# Study questions on a minibinder for the cyclic diguanosine monophosphate-binding protein of Arhodomonas aquaeolei

One leucine on a target helix sits at the heart of this site, touched by side chains from three different binder helices. The target is the cyclic diguanosine monophosphate-binding protein from Arhodomonas aquaeolei, and the binder is a 93-residue minibinder.

Target sequence: MSDSDERRRFSRIDMDQPARLEADGAGIPVRVIDISLHGALVRPEAEAAIADTPATLTIPLGDEVVIRMHVTPMHREAGFVGLRCDDLPVESAGHLRRLVELNLGDPELLERELEALAGLGDRTD

Starting binder sequence: SEAKDVFVRVLVEVSKKYGVDLRKVTRSDIERIPEDVLRRIIKEGAKVLEKEARRTGDKRVEKFAELVFMLKVQGSSKLRKVFLMKVLEWAQN

Structure prediction before any mutation:
């Protein structure tokens, strides 16, 4: 399958995380398939209808990390729903940017981050 | 540093719980860790580091915890193995 130009513009992080897609005070449990700064691909946990209205995708990633993405559903295919990112709050953008950096498959970035946290960054790289 | 020592100790103890002794294994052994074991080590390591960060209030331990948590959710076993190889390096040196 050829990649679309839009898929190549933003790095996507493969995920397998439960999340909620909320609009008008109602929420649907979904499973996030992948995510990027541009959007997300989700699968509803049940065959619930997802309206084409703006919504908030809330992804709890652990005890104290939550990503909230304001989204618009753009397309549906084979039980998956493609969401476009309309806005990311500053805190969520920071978390996602860090995930994208790690998932870019750059072991040197990971090692440099670990060395910086350990206080080894003033030595020969 | 004190935060690095906490980080290494936590990861060594967690890995040992799941059959991976980072003070003894080789980098080749890390490459061969079963996927489910790798995921459990990372998941449990993140959890224990979060507890340590809250207990101590240490900003650097907190950042270690955040990094390990991000490794849990990103889905790349290549990066998780690189991570454990770095911890192995620190644990054996």
């Amino acid at each position: 399958m050829s990649d679309s130009d839009e898929r190549r513009r933003f790095s996507r992080i493969d995920m397998d995380q439960p999340a909620r897609l909320e609009a008008d005070g109602a929420g649907i449990p979904v499973r996030v398939i992948d995510i990027s700064l541009h959007g997300a691909l989700v699968r509803p946990e049940a065959e619930a209808a997802i309206a084409d209205t703006p919504a908030t995708l809330t992804i709890p990633l652990g005890d104290e990390v939550v990503i909230r993405m304001h989204v618009t559903p753009m397309h549906r295919e084979a039980g998956f729903v493609g969401l476009r990112c309309d806005d990311l709050p500053v805190e969520s953008a920071g978390h996602l940017r860090r995930l994208v950096e790690l998932n870019l498959g750059d072991p040197e970035l990971l090692e440099r981050e670990l060395e910086a946290l350990a206080g080894l960054g003033d030595r020969t790289d | 540093s004190e935060a690095k020592d906490v980080f290494v100790r936590v990861l060594v103890e967690v890995s040992k719980k799941y059959g991976v002794d980072l003070r003894k294994v080789t980098r080749s052994d890390i490459e061969r860790i079963p996927e489910d074991v790798l995921r459990r080590i990372i998941k449990e390591g993140a959890k224990v580091l979060e507890k340590e960060a809250r207990r101590t209030g240490d900003k650097r331990v907190e950042k270690f915890a955040e990094l390990v948590f991000m490794l849990k959710v990103q889905g790349s076993s290549k990066l998780r193995k690189v991570f454990l190889m770095k911890v192995l390096e620190w644990a054996q040196n």

That leucine is target Leu114. In the starting design it meets binder Phe7 (helix 1), Phe64 and Leu67 (helix 4), and Phe83, Lys86 and Trp90 (helix 5). Nearby, target Glu115 forms a salt bridge with binder Lys86, while the target loop at Leu61 to Val65 and the helix at His95 to Asn103 border the rest of binder helix 4. Structures and binding effects alike are computed here; they are plausible, but nobody has measured them.

Each mutant below is compared with the parent sequence, meaning the best design so far.

1. What happens if helix 4 of the binder takes four swaps at once: Arg60Leu, Phe64Leu, Met70Val and Val73Trp? The mutant is predicted to bind worse, and the parent sequence stays. Before the change, Phe64 covers target Leu114, Leu117 and Ala118, Met70 meets His95, Arg98 and Leu99, and Val73 touches Leu61 and Leu99; Arg60 has no lasting contact. The model gives no trustworthy placement for the mutant, so its new contacts cannot be read. Swapping small Val73 for bulky tryptophan may crowd the site, but the four effects cannot be separated.

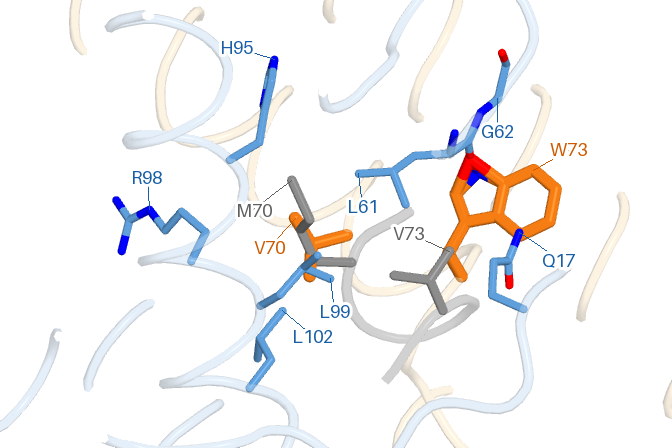
Close-up of Val73Trp and Met70Val, with the old side chains gray, the new ones orange and target residues including Leu61, His95, Arg98 and Leu99 blue. Here and below, any dashes link polar atoms that lie close in one sampled model; only those that persist from model to model count as bonds in the text.

2. Can the parent sequence accept Glu66Gln, Met70Phe and Gln74His on helix 4 together with Val82Leu on helix 5? This mutant ranks lower and is set aside. Met70 and Gln74 lie along the target's His95 to Asn103 helix, Val82 rests on Pro107, Leu110 and Glu111, and Glu66 only grazes His95 and Arg98. Again the mutant's pose is too uncertain to interpret. Losing the negative charge near Arg98 might contribute, though nothing here isolates it.

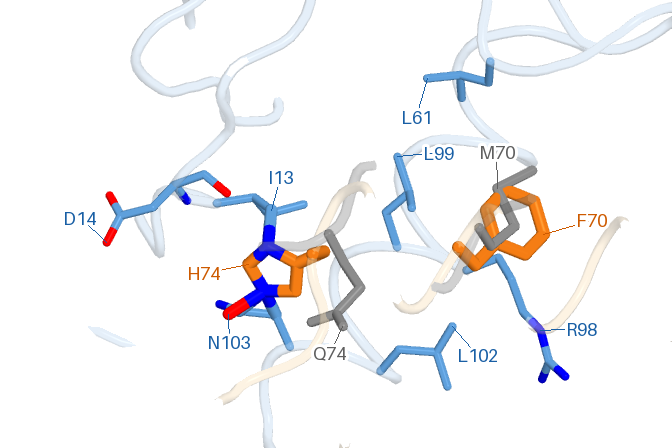
Close-up of Gln74His and Met70Phe, with target residues including Arg98, Leu99, Leu102 and Asn103.

3. How does the design respond to Phe7Leu, Phe69Arg, Gln74Asn and Val82Tyr combined? It is predicted to bind worse, so the parent sequence is unchanged. Phe7 meets target Leu114, Phe69 lies against Leu61 and Gly62, Gln74 touches Asn103, and Val82 covers Pro107, Leu110 and Glu111. No reliable interface is modelled afterward. Arginine puts a charge where Phe69 had made nonpolar contact, a plausible cost, but one shared with three other swaps.

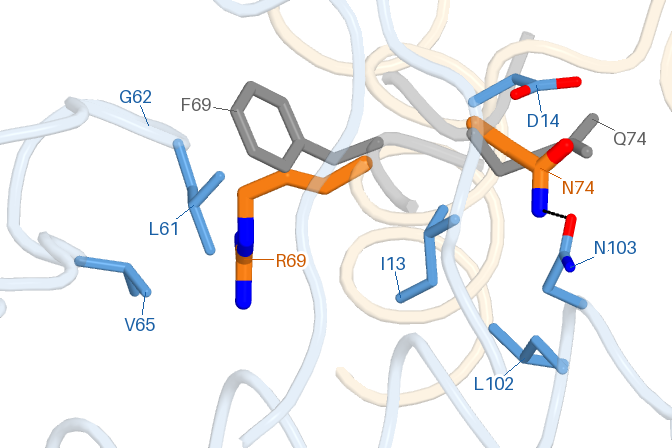
Close-up of Gln74Asn and Phe69Arg, with target residues including Leu61, Gly62, Val65 and Asn103.

4. What does Trp90Ile do on its own, near the end of helix 5? The mutant ranks lower, and tryptophan remains in the parent sequence. Trp90 spans target Leu114 and Ala118; with isoleucine, the model no longer settles on a dependable pose. The likely reason is size: isoleucine is greasy too, but has far less surface to offer.

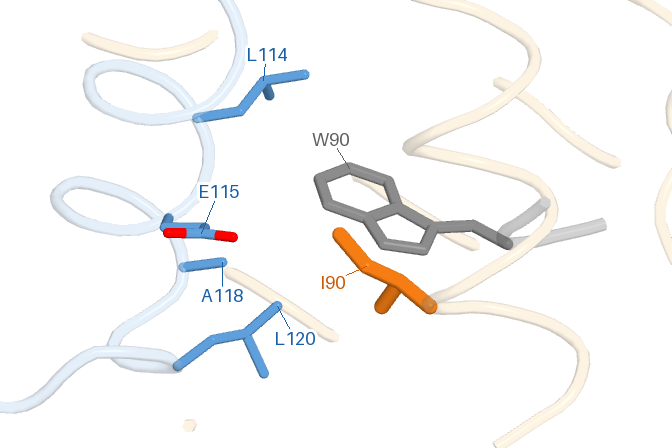
Close-up of Trp90Ile, with target residues Leu114, Glu115, Ala118 and Leu120.

5. Is a larger aromatic useful at position 69, in the single swap Phe69Trp? It is predicted to bind about as well as before, so phenylalanine is kept. Phe69 touches target Leu61 and Gly62, whereas Trp69 touches Leu61 and Val65. Elsewhere Trp90 gains Glu115, but Leu79 loses Leu102 and Val82 loses Leu110. One contact is largely traded for another, which may be why the extra bulk brings no gain.

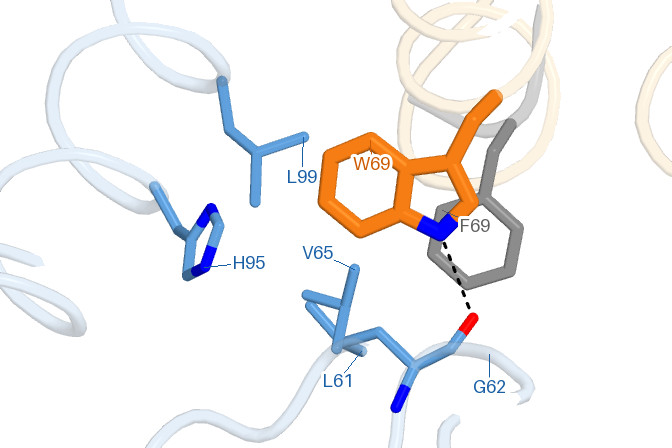
Close-up of Phe69Trp, with target residues Leu61, Gly62, Val65, His95 and Leu99.

6. Suppose the swaps are Phe7Tyr, Phe64Tyr, Glu66Asn and Phe83Leu: where does the mutant land? It ranks lower, and none of the four is carried forward. Phe7, Phe64 and Phe83 all gather around target Leu114, with Phe64 also reaching Leu117 and Ala118; Glu66 sits loosely by His95 and Arg98. The new arrangement cannot be modelled with confidence. Adding polar hydroxyls to a greasy cluster may hurt, but which swap matters remains open.

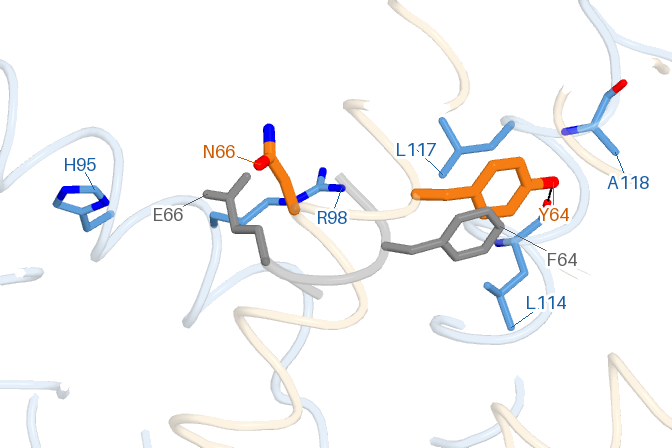
Close-up of Phe64Tyr and Glu66Asn, with target residues His95, Arg98, Leu114, Leu117 and Ala118.

7. What follows from Asp5Arg on helix 1, Lys51Arg on helix 3, and Met70Leu and Val73Ala on helix 4? The mutant is predicted to bind far better and becomes the new parent sequence. Yet the contacts shrink: Leu70 keeps Arg98 and Leu99 but drops His95, Ala73 keeps Leu61 but drops Leu99, and Leu67 loses Glu113. Positions 5 and 51 have no steady target contact before or after. The contacts therefore do not explain the gain, and no single swap can claim it.

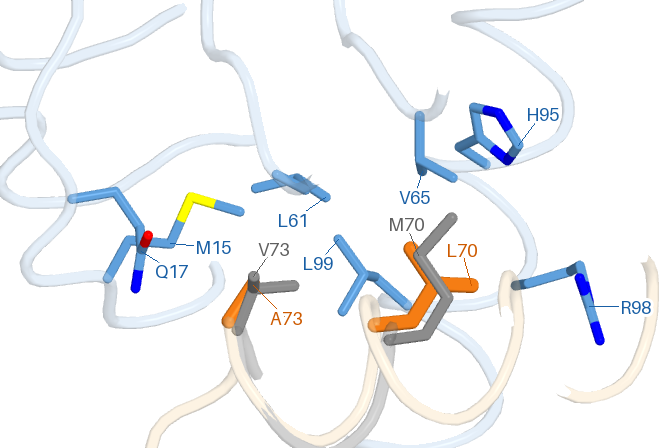
Close-up of Met70Leu and Val73Ala, with target residues including Leu61, His95, Arg98 and Leu99.

8. How does this new parent sequence take Glu62Asp, Phe64Ser, Leu70Asn and Gln74Leu, all on helix 4? It ranks far lower, and the parent sequence stands. Phe64 had covered Leu114, Leu117 and Ala118, Leu70 had met Arg98 and Leu99, Gln74 had touched Leu99, and Glu62 had sat near the like-charged Glu64. The mutant has no dependable pose. Small or polar replacements at two greasy positions, 64 and 70, are the likeliest trouble, though the group hides each share.

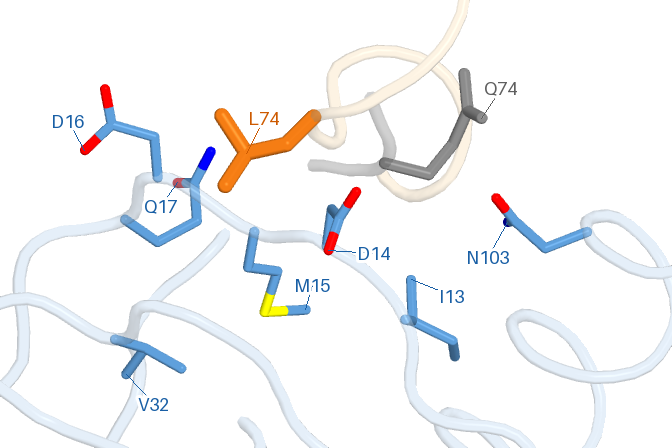
Close-up of Gln74Leu, with the variant laid onto the earlier design's pose and target residues including Ile13, Asp14, Met15 and Asn103.

9. Would Ser1His, Glu62Ile, Phe69Met and Leu79Trp improve the interface together? The mutant is predicted to bind worse and is not kept. That is surprising beside its contacts: Trp79 hydrogen-bonds to the backbone of target Leu102 and spreads over Leu102 to Pro107 and Leu110, and Arg54 gains a salt bridge with Glu64. Met69 holds the same neighbors as Phe69, while His1 still only brushes Ala118. Phe64 does lose Ala118, but the contacts as a whole do not account for the result.

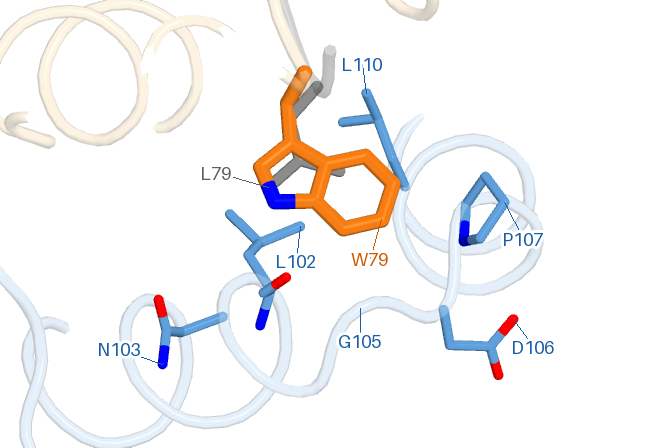
Close-up of Leu79Trp, with target residues Leu102, Asn103, Gly105, Asp106, Pro107 and Leu110.

10. What if Phe64Glu is the only swap? The mutant ranks far lower, so phenylalanine stays. In the parent sequence Phe64 lies on target Leu114, Leu117 and Ala118, and with glutamate no confident placement remains. A negative charge is probably a poor match for this nonpolar surface.

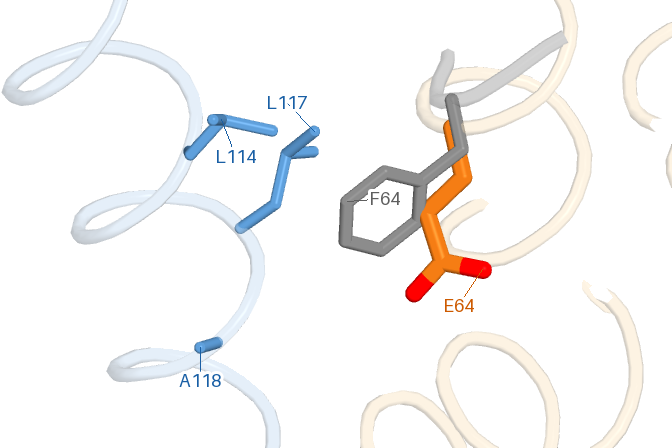
Close-up of Phe64Glu, with target residues Leu114, Leu117 and Ala118.

11. Position 69 returns, now with Phe69Val alone: does trimming the ring matter? The mutant is predicted to bind better, and valine enters the parent sequence. Val69 keeps all three neighbors of Phe69, target Leu61, Gly62 and Val65. Glu50 gains contact with Gly62, while Gln74 loses Leu99. A compact greasy side chain may simply suit this loop better.

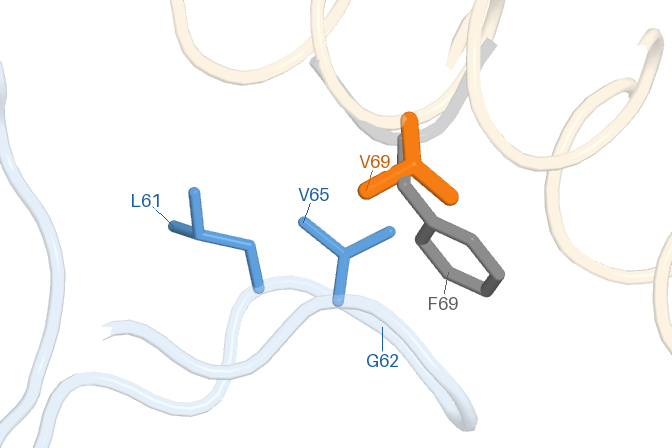
Close-up of Phe69Val, with target residues Leu61, Gly62 and Val65.

12. What becomes of the parent sequence with Glu66Phe, Val69Ile, Lys72Gln and Lys86Met? It ranks far lower, and all four swaps are dropped. Phe66 adds His95 to its contact with Val65, but Ile69 loses Gly62, Gln72 loses a hydrogen bond to the backbone of Leu61, and Met86 loses the salt bridge with Glu115 while still touching it. Giving up two lysine charges, one of them paired, is a reasonable suspect, not a proven one.

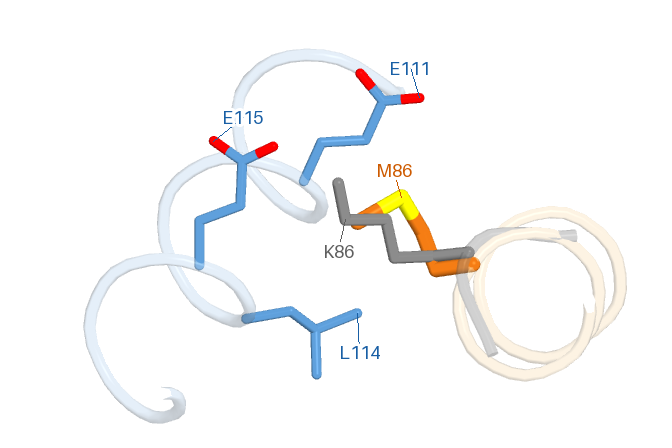
Close-up of Lys86Met, with target residues Glu111, Leu114 and Glu115.

13. Does Lys16Arg, on helix 1, change anything? The mutant is predicted to bind about equally well, so lysine is retained. Neither side chain has a steady target contact, and both are positively charged, which fits the flat result. Gln74 regains Leu99, with no visible benefit.

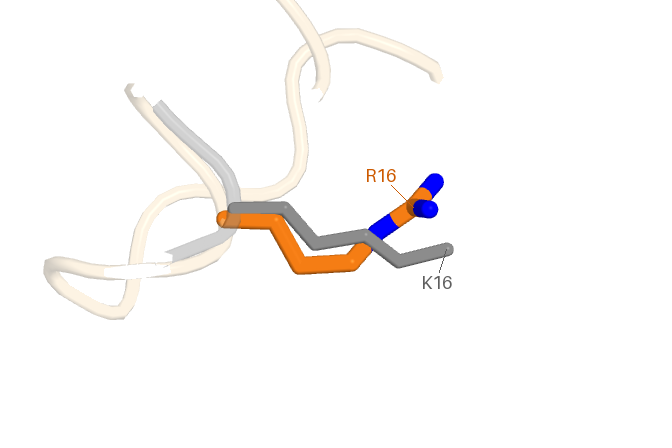
Close-up of Lys16Arg, where no target residue is close enough to be drawn.

14. Could leucine do the work of tryptophan in Trp90Leu? It ranks lower, and the parent sequence keeps Trp90. The tryptophan touches target Leu114, Glu115 and Ala118; Leu90 holds none of them steadily, and Lys86 no longer packs against Glu115. As with isoleucine here, the smaller side chain probably covers too little.

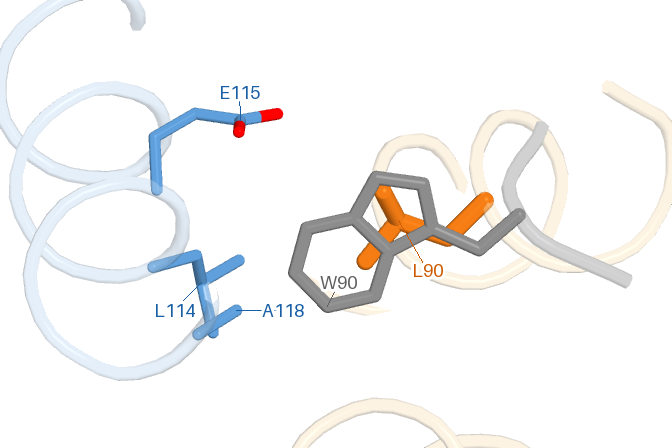
Close-up of Trp90Leu, with target residues Leu114, Glu115 and Ala118.

15. Gln74Leu appeared earlier within a group; what does it do alone? The mutant is predicted to bind better and becomes the parent sequence. Gln74 had only glancing contacts near Ile13, Asp14, Leu99 and Asn103, whereas Leu74 rests firmly on Leu99, Leu102 and Asn103. A greasy side chain likely suits the two leucines better than a polar amide.

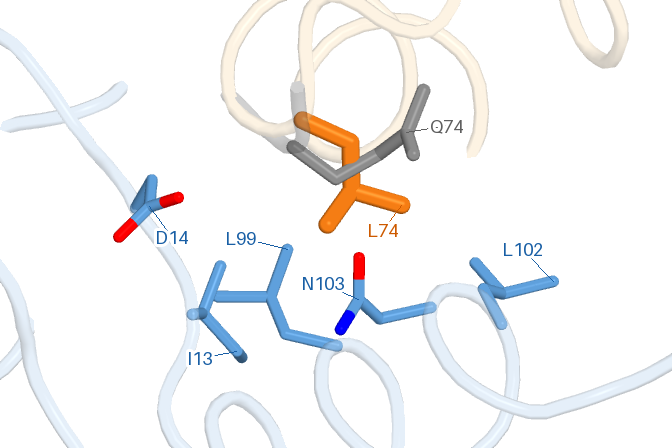
Close-up of Gln74Leu, with target residues Ile13, Asp14, Leu99, Leu102 and Asn103.

16. What does Phe7Lys do to helix 1's place beside Leu114? The mutant is predicted to bind worse and is passed over. Lys7 gains a hydrogen bond to the backbone of target Leu117 but gives up Leu114. Ser1 also loses its hydrogen bond to the backbone of Ala118, and Lys63 its contact with Leu117. One polar bond probably does not repay the lost greasy contact.

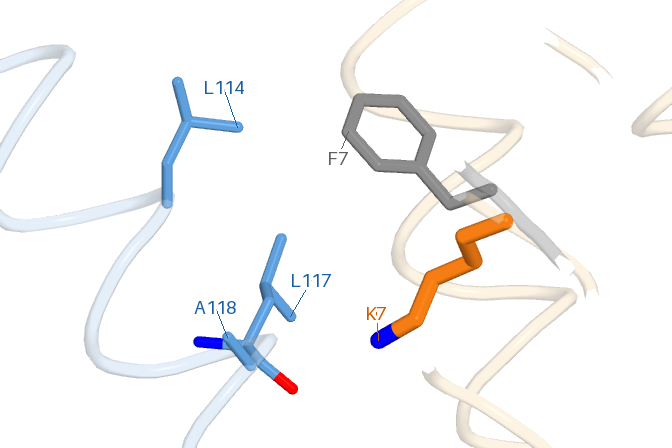
Close-up of Phe7Lys, with target residues Leu114, Leu117 and Ala118.

17. And if the ring is kept but made polar, with Phe7Tyr alone? The mutant ranks about level, so the parent sequence is unchanged. Tyr7 hydrogen-bonds to the backbone of Leu117 and packs against that residue instead of Leu114, while Lys63 loses Leu117 and Trp90 loses Glu115. Gains and losses may roughly cancel.

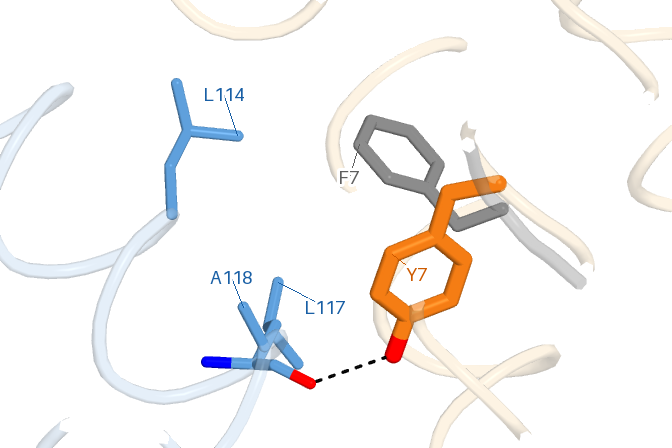
Close-up of Phe7Tyr, with target residues Leu114, Leu117 and Ala118.

The overall best is therefore the mutant from question 15, predicted to bind far better than the starting design. It carries Asp5Arg, Lys51Arg, Phe69Val, Met70Leu, Val73Ala and Gln74Leu.

Final binder sequence: SEAKRVFVRVLVEVSKKYGVDLRKVTRSDIERIPEDVLRRIIKEGAKVLEREARRTGDKRVEKFAELVVLLKALGSSKLRKVFLMKVLEWAQN

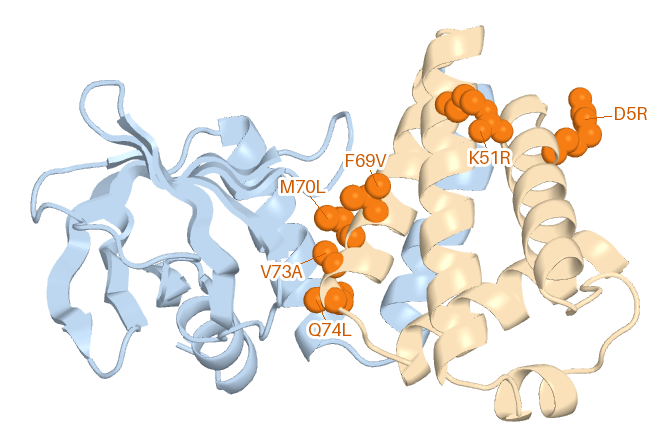
The whole final complex, with the target pale blue, the binder pale orange and the side chains that differ from the start shown as orange spheres.

What does this target want from a binder? Around Leu114, Leu117 and Ala118, the predictions favor large aromatic side chains. Phe64 should stay: glutamate alone is far worse, and leucine, tyrosine and serine appear only in losing groups. Trp90 should stay too, since isoleucine and leucine each fail alone. At position 7 an aromatic ring serves, phenylalanine or tyrosine alike, but lysine does not.

Beside the Leu61 to Val65 loop, position 69 favors compact valine; tryptophan adds nothing over phenylalanine, while arginine, methionine and isoleucine are tried only in losing groups. Along Leu99 to Asn103, leucine at position 74 is favored over glutamine. Leu70 and Ala73 arrived in a successful group, so their own worth is unsettled, as is that of Arg5 and Arg51.

Lysines at 72 and 86 look worth keeping for the Leu61 backbone and Glu115, although their loss was tested only in company. Above all, avoid placing negative charge on the leucine-rich surface, shrinking Trp90, or assuming that more contacts mean better predicted binding.